Mutational analysis of a minibinder against a YtkA-like domain

The target was a YtkA-like domain-containing protein from Bacillaceae.

Target sequence: MMIKGAETMKKQWTMMVMICALFLLGACGQQKQQNENAAPQPIEAQLTVPETAAVNEEVTFTTKVTQGEETVEDADEVQYEVWQEGKKEDSEMIEAEKDKEGNYIAKKAFTQDGIYQVQVHVTARGLHTMPKQPVTIGQPTDTTTTP

Starting binder sequence: DYLYRFMERLIRRFLRRYGHSGLSSGELLKILRRIVREAFEELGEEYDDAMDDLFDELFYRYYRRYRRRYRRQ

Backbone model:
């Protein structure tokens, strides 16, 4: 006699947790219909971050947002998320400001050395994109990474 | 799978209830990540960086839809 209760009981427990949200099961599969025949061009975010910087050096994050060849200057929200590698739960959100060229910028000085990730979250024209780039903070004072 | 659908439902409910709270998308995302991480822990499921990236993608998929609906009011 074969009993598969352990895996089945885990799934039953998971289903019971989902049943607690049962009052929301209605149109849960109803996704926002996008017109596939008229889908807009994707937006692109060209994130620029220095490869390295010194501790306490002000670093500028710059993002150019485009749709096709058009520069998008009317993004609904642009935020930079910054975290030390491996510590994303402690990330910082920095709201971008638009410069006079229509780019979305933020500035930050890192107080601790390490490898950081910088990710820009762009919401614009009903679309989103979130590219990221690493930056290394805290190089030796007499060392530069120059080809 | 059921974790993916769980996350979808959680995001939609959270945004409907709190999406007009005056918080930025980043603030909302960080709050909801903590809730999802705790839920995965209670389910005995692992929550790694790949799952975190998937959650971020799902969050903003529904956030942009919520944002368009809210602006049209």
């Amino acid at each position: 006699m074969m009993i598969k209760g352990a895996e089945t009981m885990k799934k039953q427990w998971t289903m019971m947790v989902m049943i607690c949200a049962l009052f929301l099961l209605g149109a849960c599969g109803q996704q926002k219909q996008q017109n596939e025949n008229a889908a807009p061009q994707p937006i692109e975010a060209q994130l620029t971050v220095p490869e390295t910087a010194a501790v306490n050096e002000e670093v500028t994050f710059t993002t150019k947002v485009t749709q096709g060849e058009e520069t998008v200057e009317d993004a609904d929200e642009v935020q930079y998320e910054v975290w030390q590698e491996g510590k994303k739960e402690d990330s910082e959100m920095i709201e971008a400001e638009k410069d006079k060229e229509g780019n979305y910028i933020a500035k930050k000085a890192f107080t601790q050395d390490g490898i950081y990730q910088v990710q820009v979250h762009v919401t614009a024209r009903g679309l989103h994109t979130m590219p990221k780039q690493p930056v290394t903070i805290g190089q030796p004072t007499d060392t530069t990474t120059t080809p | 799978d059921y974790l993916y659908r769980f996350m979808e439902r959680l995001i939609r409910r959270f945004l409907r209830r709190y999406g007009h709270s005056g918080l930025s998308s980043g603030e909302l995302l960080k709050i909801l990540r903590r809730i999802v991480r705790e839920a995965f822990e209670e389910l005995g499921e692992e929550y790694d960086d790949a799952m975190d990236d998937l959650f971020d993608e799902l969050f903003y998929r529904y956030y942009r839809r919520y944002r368009r609906r809210y602006r049209r009011q």

All structures and outcomes described here were computed, and none was checked by experiment.

(1) S24R replaced the binder's Ser24, which lay in the loop before helix 2 and hydrogen-bonded to target Gln79. Predicted affinity rose over that of the starting design. The binder shifted, and Arg24 formed a salt bridge with target Glu95. A long, positive side chain probably suited this acidic stretch of strand better than a short, neutral one. The variant became the best design so far.

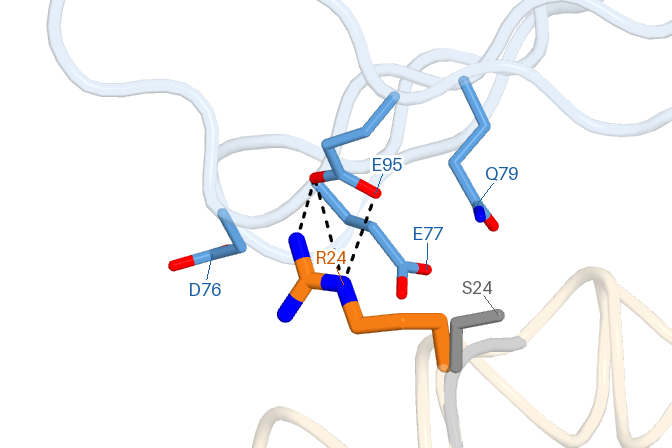
S24R, with the old side chain in gray, the new one in orange, and target Asp76, Glu77, Gln79 and Glu95 in blue. Here and below, any dashes link polar atoms that lie close in one sampled model; the text goes by what most predictions agree on, which may be fewer bonds.

(2) K30L changed Lys30 in binder helix 2, which hydrogen-bonded to the backbone of target Ser91 and rested against target Met93. The mutation raised predicted affinity and was kept. Leu30 retained the methionine contact, for which a nonpolar side chain was plausibly the better partner. Elsewhere, binder Glu27 and Arg33 gained hydrogen bonds to target Gln79 and Ser91, respectively, and binder Arg67 paired with target Glu77.

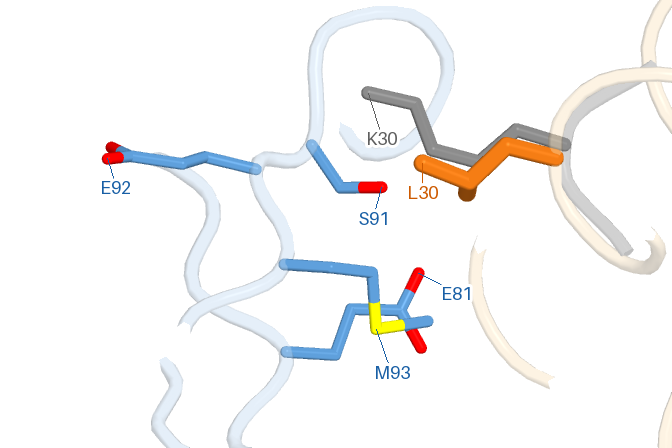
K30L beside target Glu81, Ser91, Glu92 and Met93.

(3) Y60W enlarged Tyr60 in binder helix 3, whose ring lay against target His121 and His128. Predicted affinity fell sharply, and tyrosine was retained. Trp60 touched both histidines and hydrogen-bonded to His121, but binder Glu27 lost its bond to target Gln79. The local contacts did not explain so large a drop, although the bigger ring may have disturbed the fit farther away.

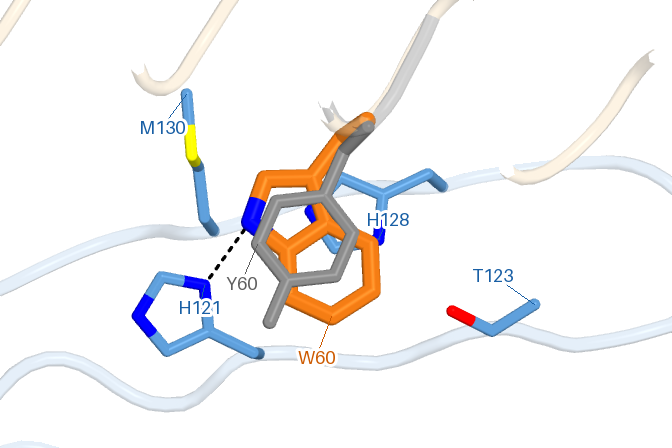
Y60W near target His121, Thr123, His128 and Met130, with the old binder overlaid on the new pose.

(4) D52K reversed the charge of Asp52, a binder helix 3 residue in contact with target Lys88. Relative to the best design so far, predicted affinity fell. Lys52 touched Lys88 and the neighboring Glu89 without forming a salt bridge, while binder Arg64 gained a hydrogen bond to the backbone of target Gly126. Placing a positive charge beside the target's lysine was the likely cost, and aspartate stayed.

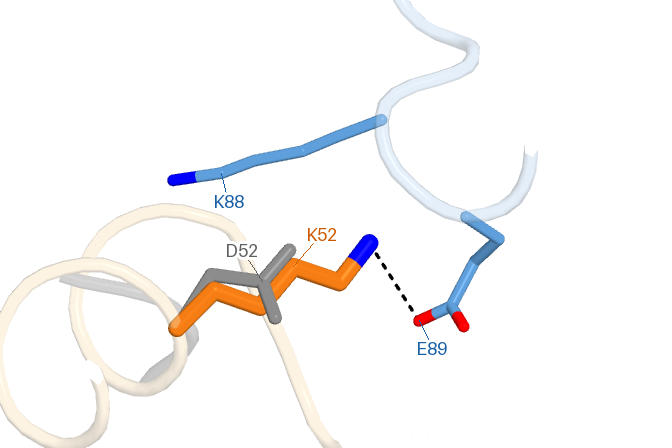
D52K next to target Lys88 and Glu89.

(5) R24S restored the original serine in the binder's loop. By this stage Arg24 formed salt bridges with target Glu77 and Glu95 and hydrogen-bonded to the backbone of target Asp76. The reversion lowered predicted affinity and was dropped. In a shifted pose, Ser24 regained its bond to target Gln79, but binder Glu27 and Arg33 lost theirs to target Gln79 and Ser91. Arginine's charge pairing thus appeared to remain useful with Leu30 in the binder.

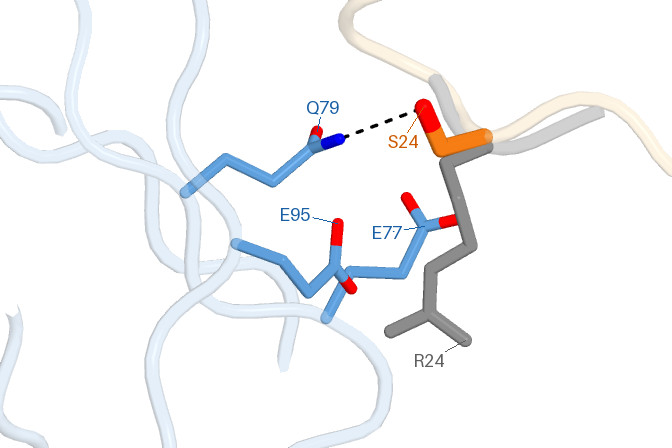
R24S with target Glu77, Gln79 and Glu95, the old binder superposed on the new pose.

(6) E27V substituted valine for Glu27 in binder helix 2, which hydrogen-bonded to target Gln79. A fall in predicted affinity followed, so glutamate was kept. The binder moved, and Val27 made no lasting contact with the target. Valine's side chain is short and cannot hydrogen-bond, which probably accounted for the loss.

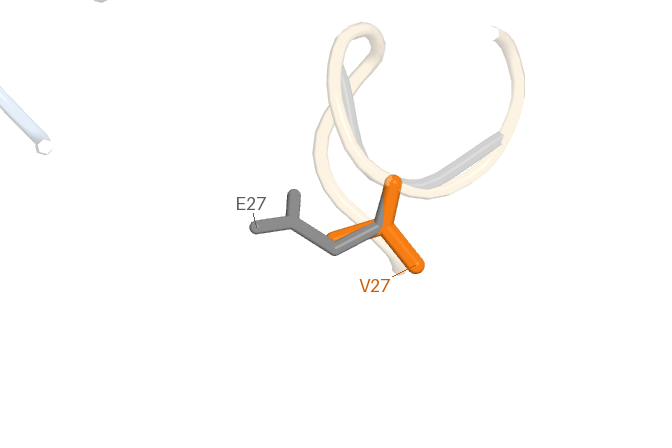
E27V with the old binder overlaid on the new pose and no target residue near enough to draw.

(7) L29F altered Leu29 in binder helix 2, which only grazed target Glu81, Met93 and His121. Predicted affinity dropped steeply, and the variant was set aside. Phe29 reached target His121 and Met130, and binder Asp52 gained a salt bridge with target Lys88. However, the binder was displaced and its Glu27 no longer bonded to target Gln79. The position seemed sensitive to side-chain shape despite its light contact.

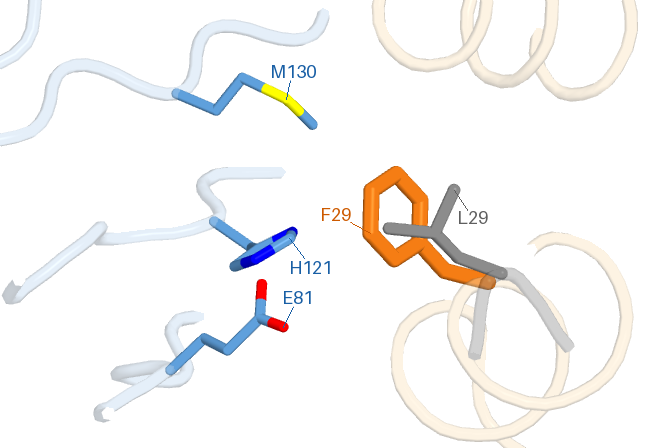
L29F near target Glu81, His121 and Met130, with the old binder placed on the new pose.

(8) R33H shortened Arg33 in binder helix 2, which formed a salt bridge with target Glu81, hydrogen-bonded to target Ser91 and lay against the like-charged target Lys88. The variant fell far below the best design so far in predicted affinity and was discarded. The pose changed, and His33 merely brushed Lys88. Histidine, being shorter and mostly uncharged, probably could not replace the link to Glu81.

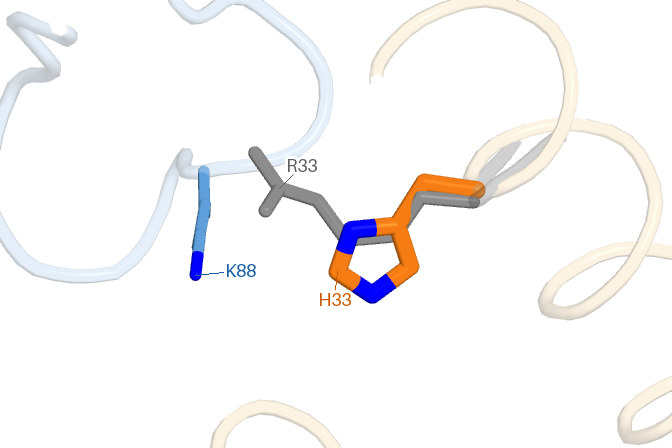
R33H beside target Lys88, with the old binder superposed on the new pose.

(9) D56Y replaced Asp56 in binder helix 3, which formed a salt bridge with target Lys88 and touched target Met130, but also sat near the negative charge of target Glu81. Predicted affinity rose, making this the best design so far. Tyr56 hydrogen-bonded to Glu81 and nestled among that residue, Lys88, His121 and Met130 of the target. Binder Asp52 took over the salt bridge to Lys88, while binder Arg33 and Tyr60 gained hydrogen bonds to the Lys88 backbone and His121, respectively. Tyrosine likely helped by turning a repulsion into a hydrogen bond while covering more surface.

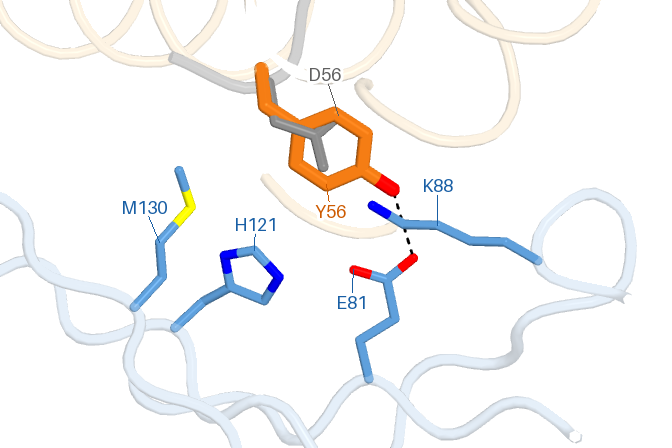
D56Y among target Glu81, Lys88, His121 and Met130.

(10) D52Y put tyrosine in place of binder Asp52, now salt-bridged to target Lys88. The result was a large fall in predicted affinity, and aspartate was retained. Tyr52 hydrogen-bonded to target Glu89, and binder Arg37 formed a salt bridge with the same residue. These gains apparently did not offset losing the Lys88 pairing and the contact of binder Tyr60 with target Met130. Together with D52K, this suggested a preference for negative charge here.

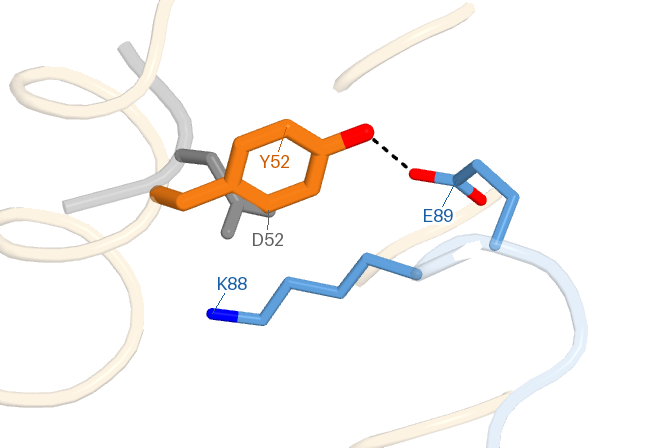
D52Y next to target Lys88 and Glu89.

(11) L30H introduced histidine at Leu30 in binder helix 2, which lay against target Glu92 and Met93. Predicted affinity fell markedly, and the mutation was not kept. The complex could not be modelled with confidence, so no new contacts could be assigned. A polar ring may have been a poor substitute for leucine against the methionine.

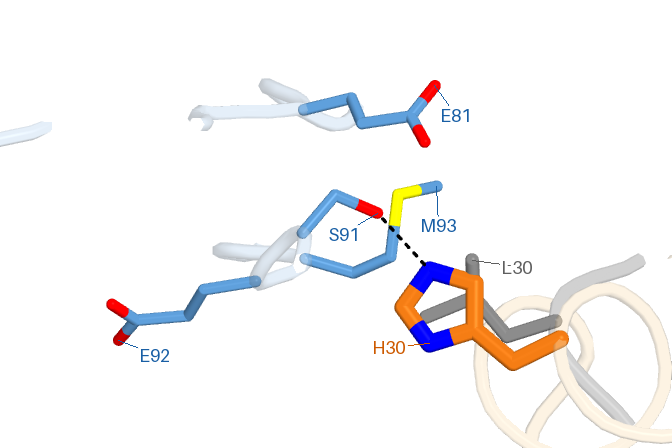
L30H with target Glu81, Ser91, Glu92 and Met93.

(12) L29I exchanged binder Leu29, then in only faint contact with target Met93, for its isomer. This lowered predicted affinity greatly, and leucine stayed. Ile29 sat more firmly against Met93, and binder Tyr56 gained a hydrogen bond to target Lys88. However, binder Glu27 lost its bond to target Gln79, Tyr56 its packing against target Glu81, and Tyr60 its contact with target Met130. As with phenylalanine, a different shape at this position may have unsettled the surrounding interface.

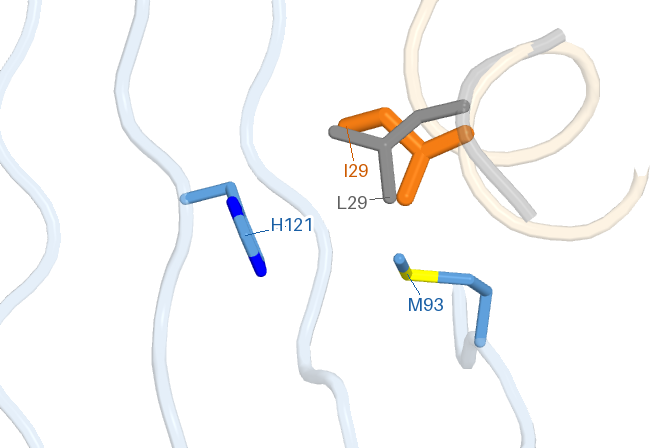
L29I near target Met93 and His121, with the old binder overlaid on the new pose.

(13) L30T placed threonine at binder Leu30, the residue resting on target Glu92 and Met93. Predicted affinity fell a long way, and the variant was dropped. No reliable binding arrangement emerged. Threonine is short, partly polar and less favorable in helices, and its result, alongside those of lysine and histidine, pointed to a need for leucine's nonpolar bulk.

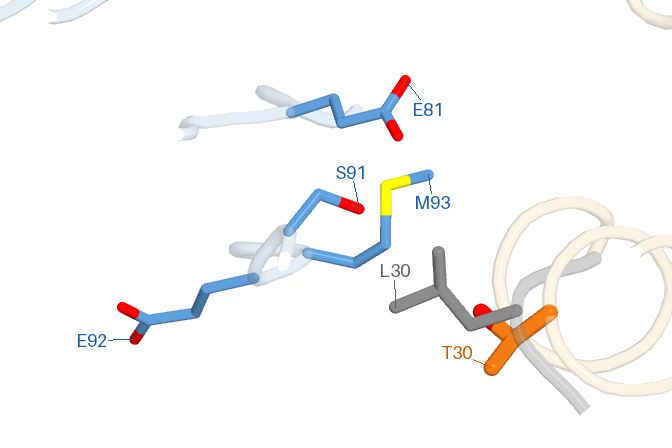
L30T beside target Glu81, Ser91, Glu92 and Met93.

(14) Y63E changed Tyr63 in binder helix 3, which lay against target Glu77 and hydrogen-bonded to it. The mutation caused a steep fall in predicted affinity and was not carried forward. Glu63 brought a negative charge close to Glu77, and the binder shifted, separating its Glu27 from target Gln79 and its Arg64 from target Leu127. Repulsion in place of a hydrogen bond was the likely cause.

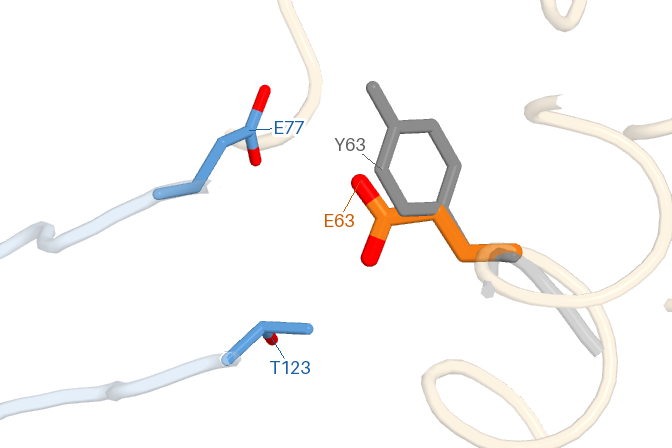
Y63E with target Glu77 and Thr123, the old binder superposed on the new pose.

(15) Y56H gave the binder a smaller ring at Tyr56, which hydrogen-bonded to target Glu81 and also touched target Lys88, His121 and Met130. Predicted affinity was far lower than for the best design so far, so tyrosine remained. The binder's placement was too uncertain for contacts to be read. Histidine may have been too short to both reach Glu81 and fill the site.

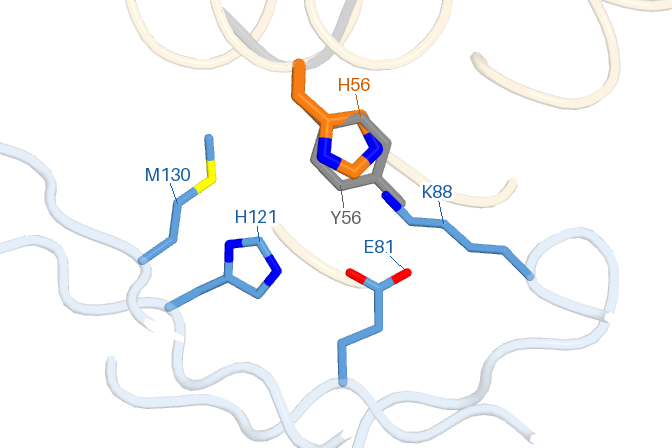
Y56H among target Glu81, Lys88, His121 and Met130, with the variant overlaid on the earlier design's pose.

(16) Y60D replaced binder Tyr60, which now hydrogen-bonded to target His121 and covered that residue, His128 and Met130. Predicted affinity fell heavily, and the variant was rejected. Modelling gave no dependable pose. A small, charged side chain presumably could not cover this patch, and since tryptophan had also fared poorly, tyrosine's particular size and shape seemed to matter.

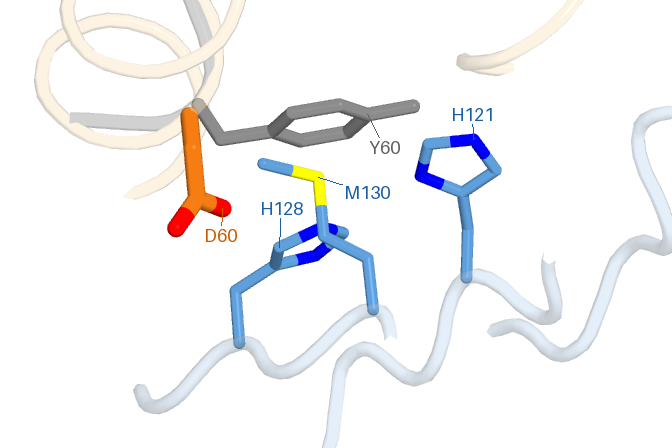
Y60D near target His121, His128 and Met130, with the variant placed on the earlier design's pose.

(17) R24Y substituted tyrosine for the binder's loop residue Arg24, which formed salt bridges with target Glu77 and Glu95. A large drop in predicted affinity resulted, and arginine was kept. The binder moved, leaving Tyr24 without a stable partner. Binder Ser25 replaced Glu27 in bonding to target Gln79, and binder Tyr60 lost contact with target Met130. As with serine, the missing positive charge was the probable reason.

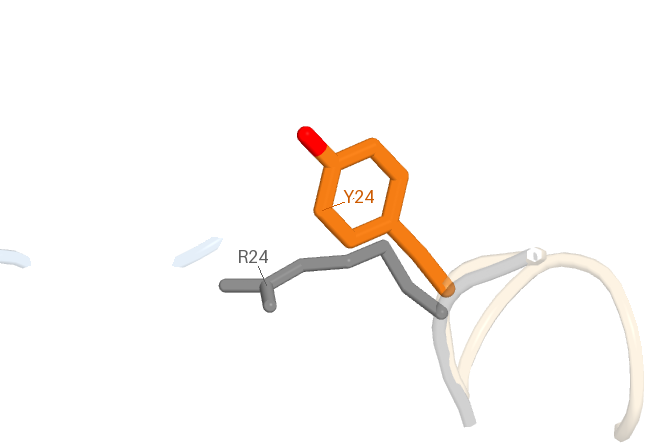
R24Y with the old binder overlaid on the new pose and no target residue within drawing range.

The best design overall was variant 9, S24R/K30L/D56Y. Its predicted affinity was far above that of the starting design, and its interface was modelled with confidence.

Final binder sequence: DYLYRFMERLIRRFLRRYGHSGLRSGELLLILRRIVREAFEELGEEYDDAMDDLFYELFYRYYRRYRRRYRRQ

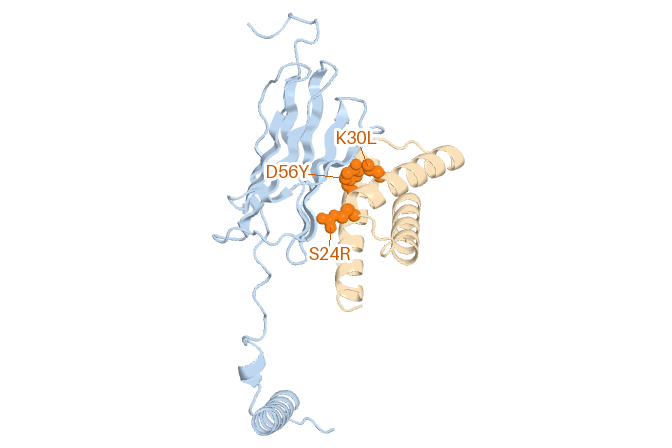
The final complex, with the target in pale blue, the binder in pale orange and the S24R/K30L/D56Y side chains as orange spheres.

The predictions favored a binder that met the target's acidic strands with long, positive side chains: Arg24 for target Glu77 and Glu95, and Arg33 for target Glu81. They also favored binder Asp52 opposite target Lys88, and hydrogen bonds from binder Glu27 and Tyr63 to target Gln79 and Glu77, respectively. Nonpolar contact was best supplied by binder Leu30 against target Met93, and by binder Tyr56 and Tyr60 over target His121 and Met130, with their hydroxyls available to Glu81 and His121. Binder Ser25, Gly26, Arg64 and Arg67 also contacted the target, but their importance was not tested.

The predictions disfavored negative charge at binder positions 56 and 63, neutral residues at 24 and 33, lysine or tyrosine at 52, valine at 27, polar residues at 30, and rings of a different size at 56 and 60. Binder Leu29 was best left unchanged: both replacements made more contact with the target, yet lost interactions elsewhere and greatly lowered predicted affinity.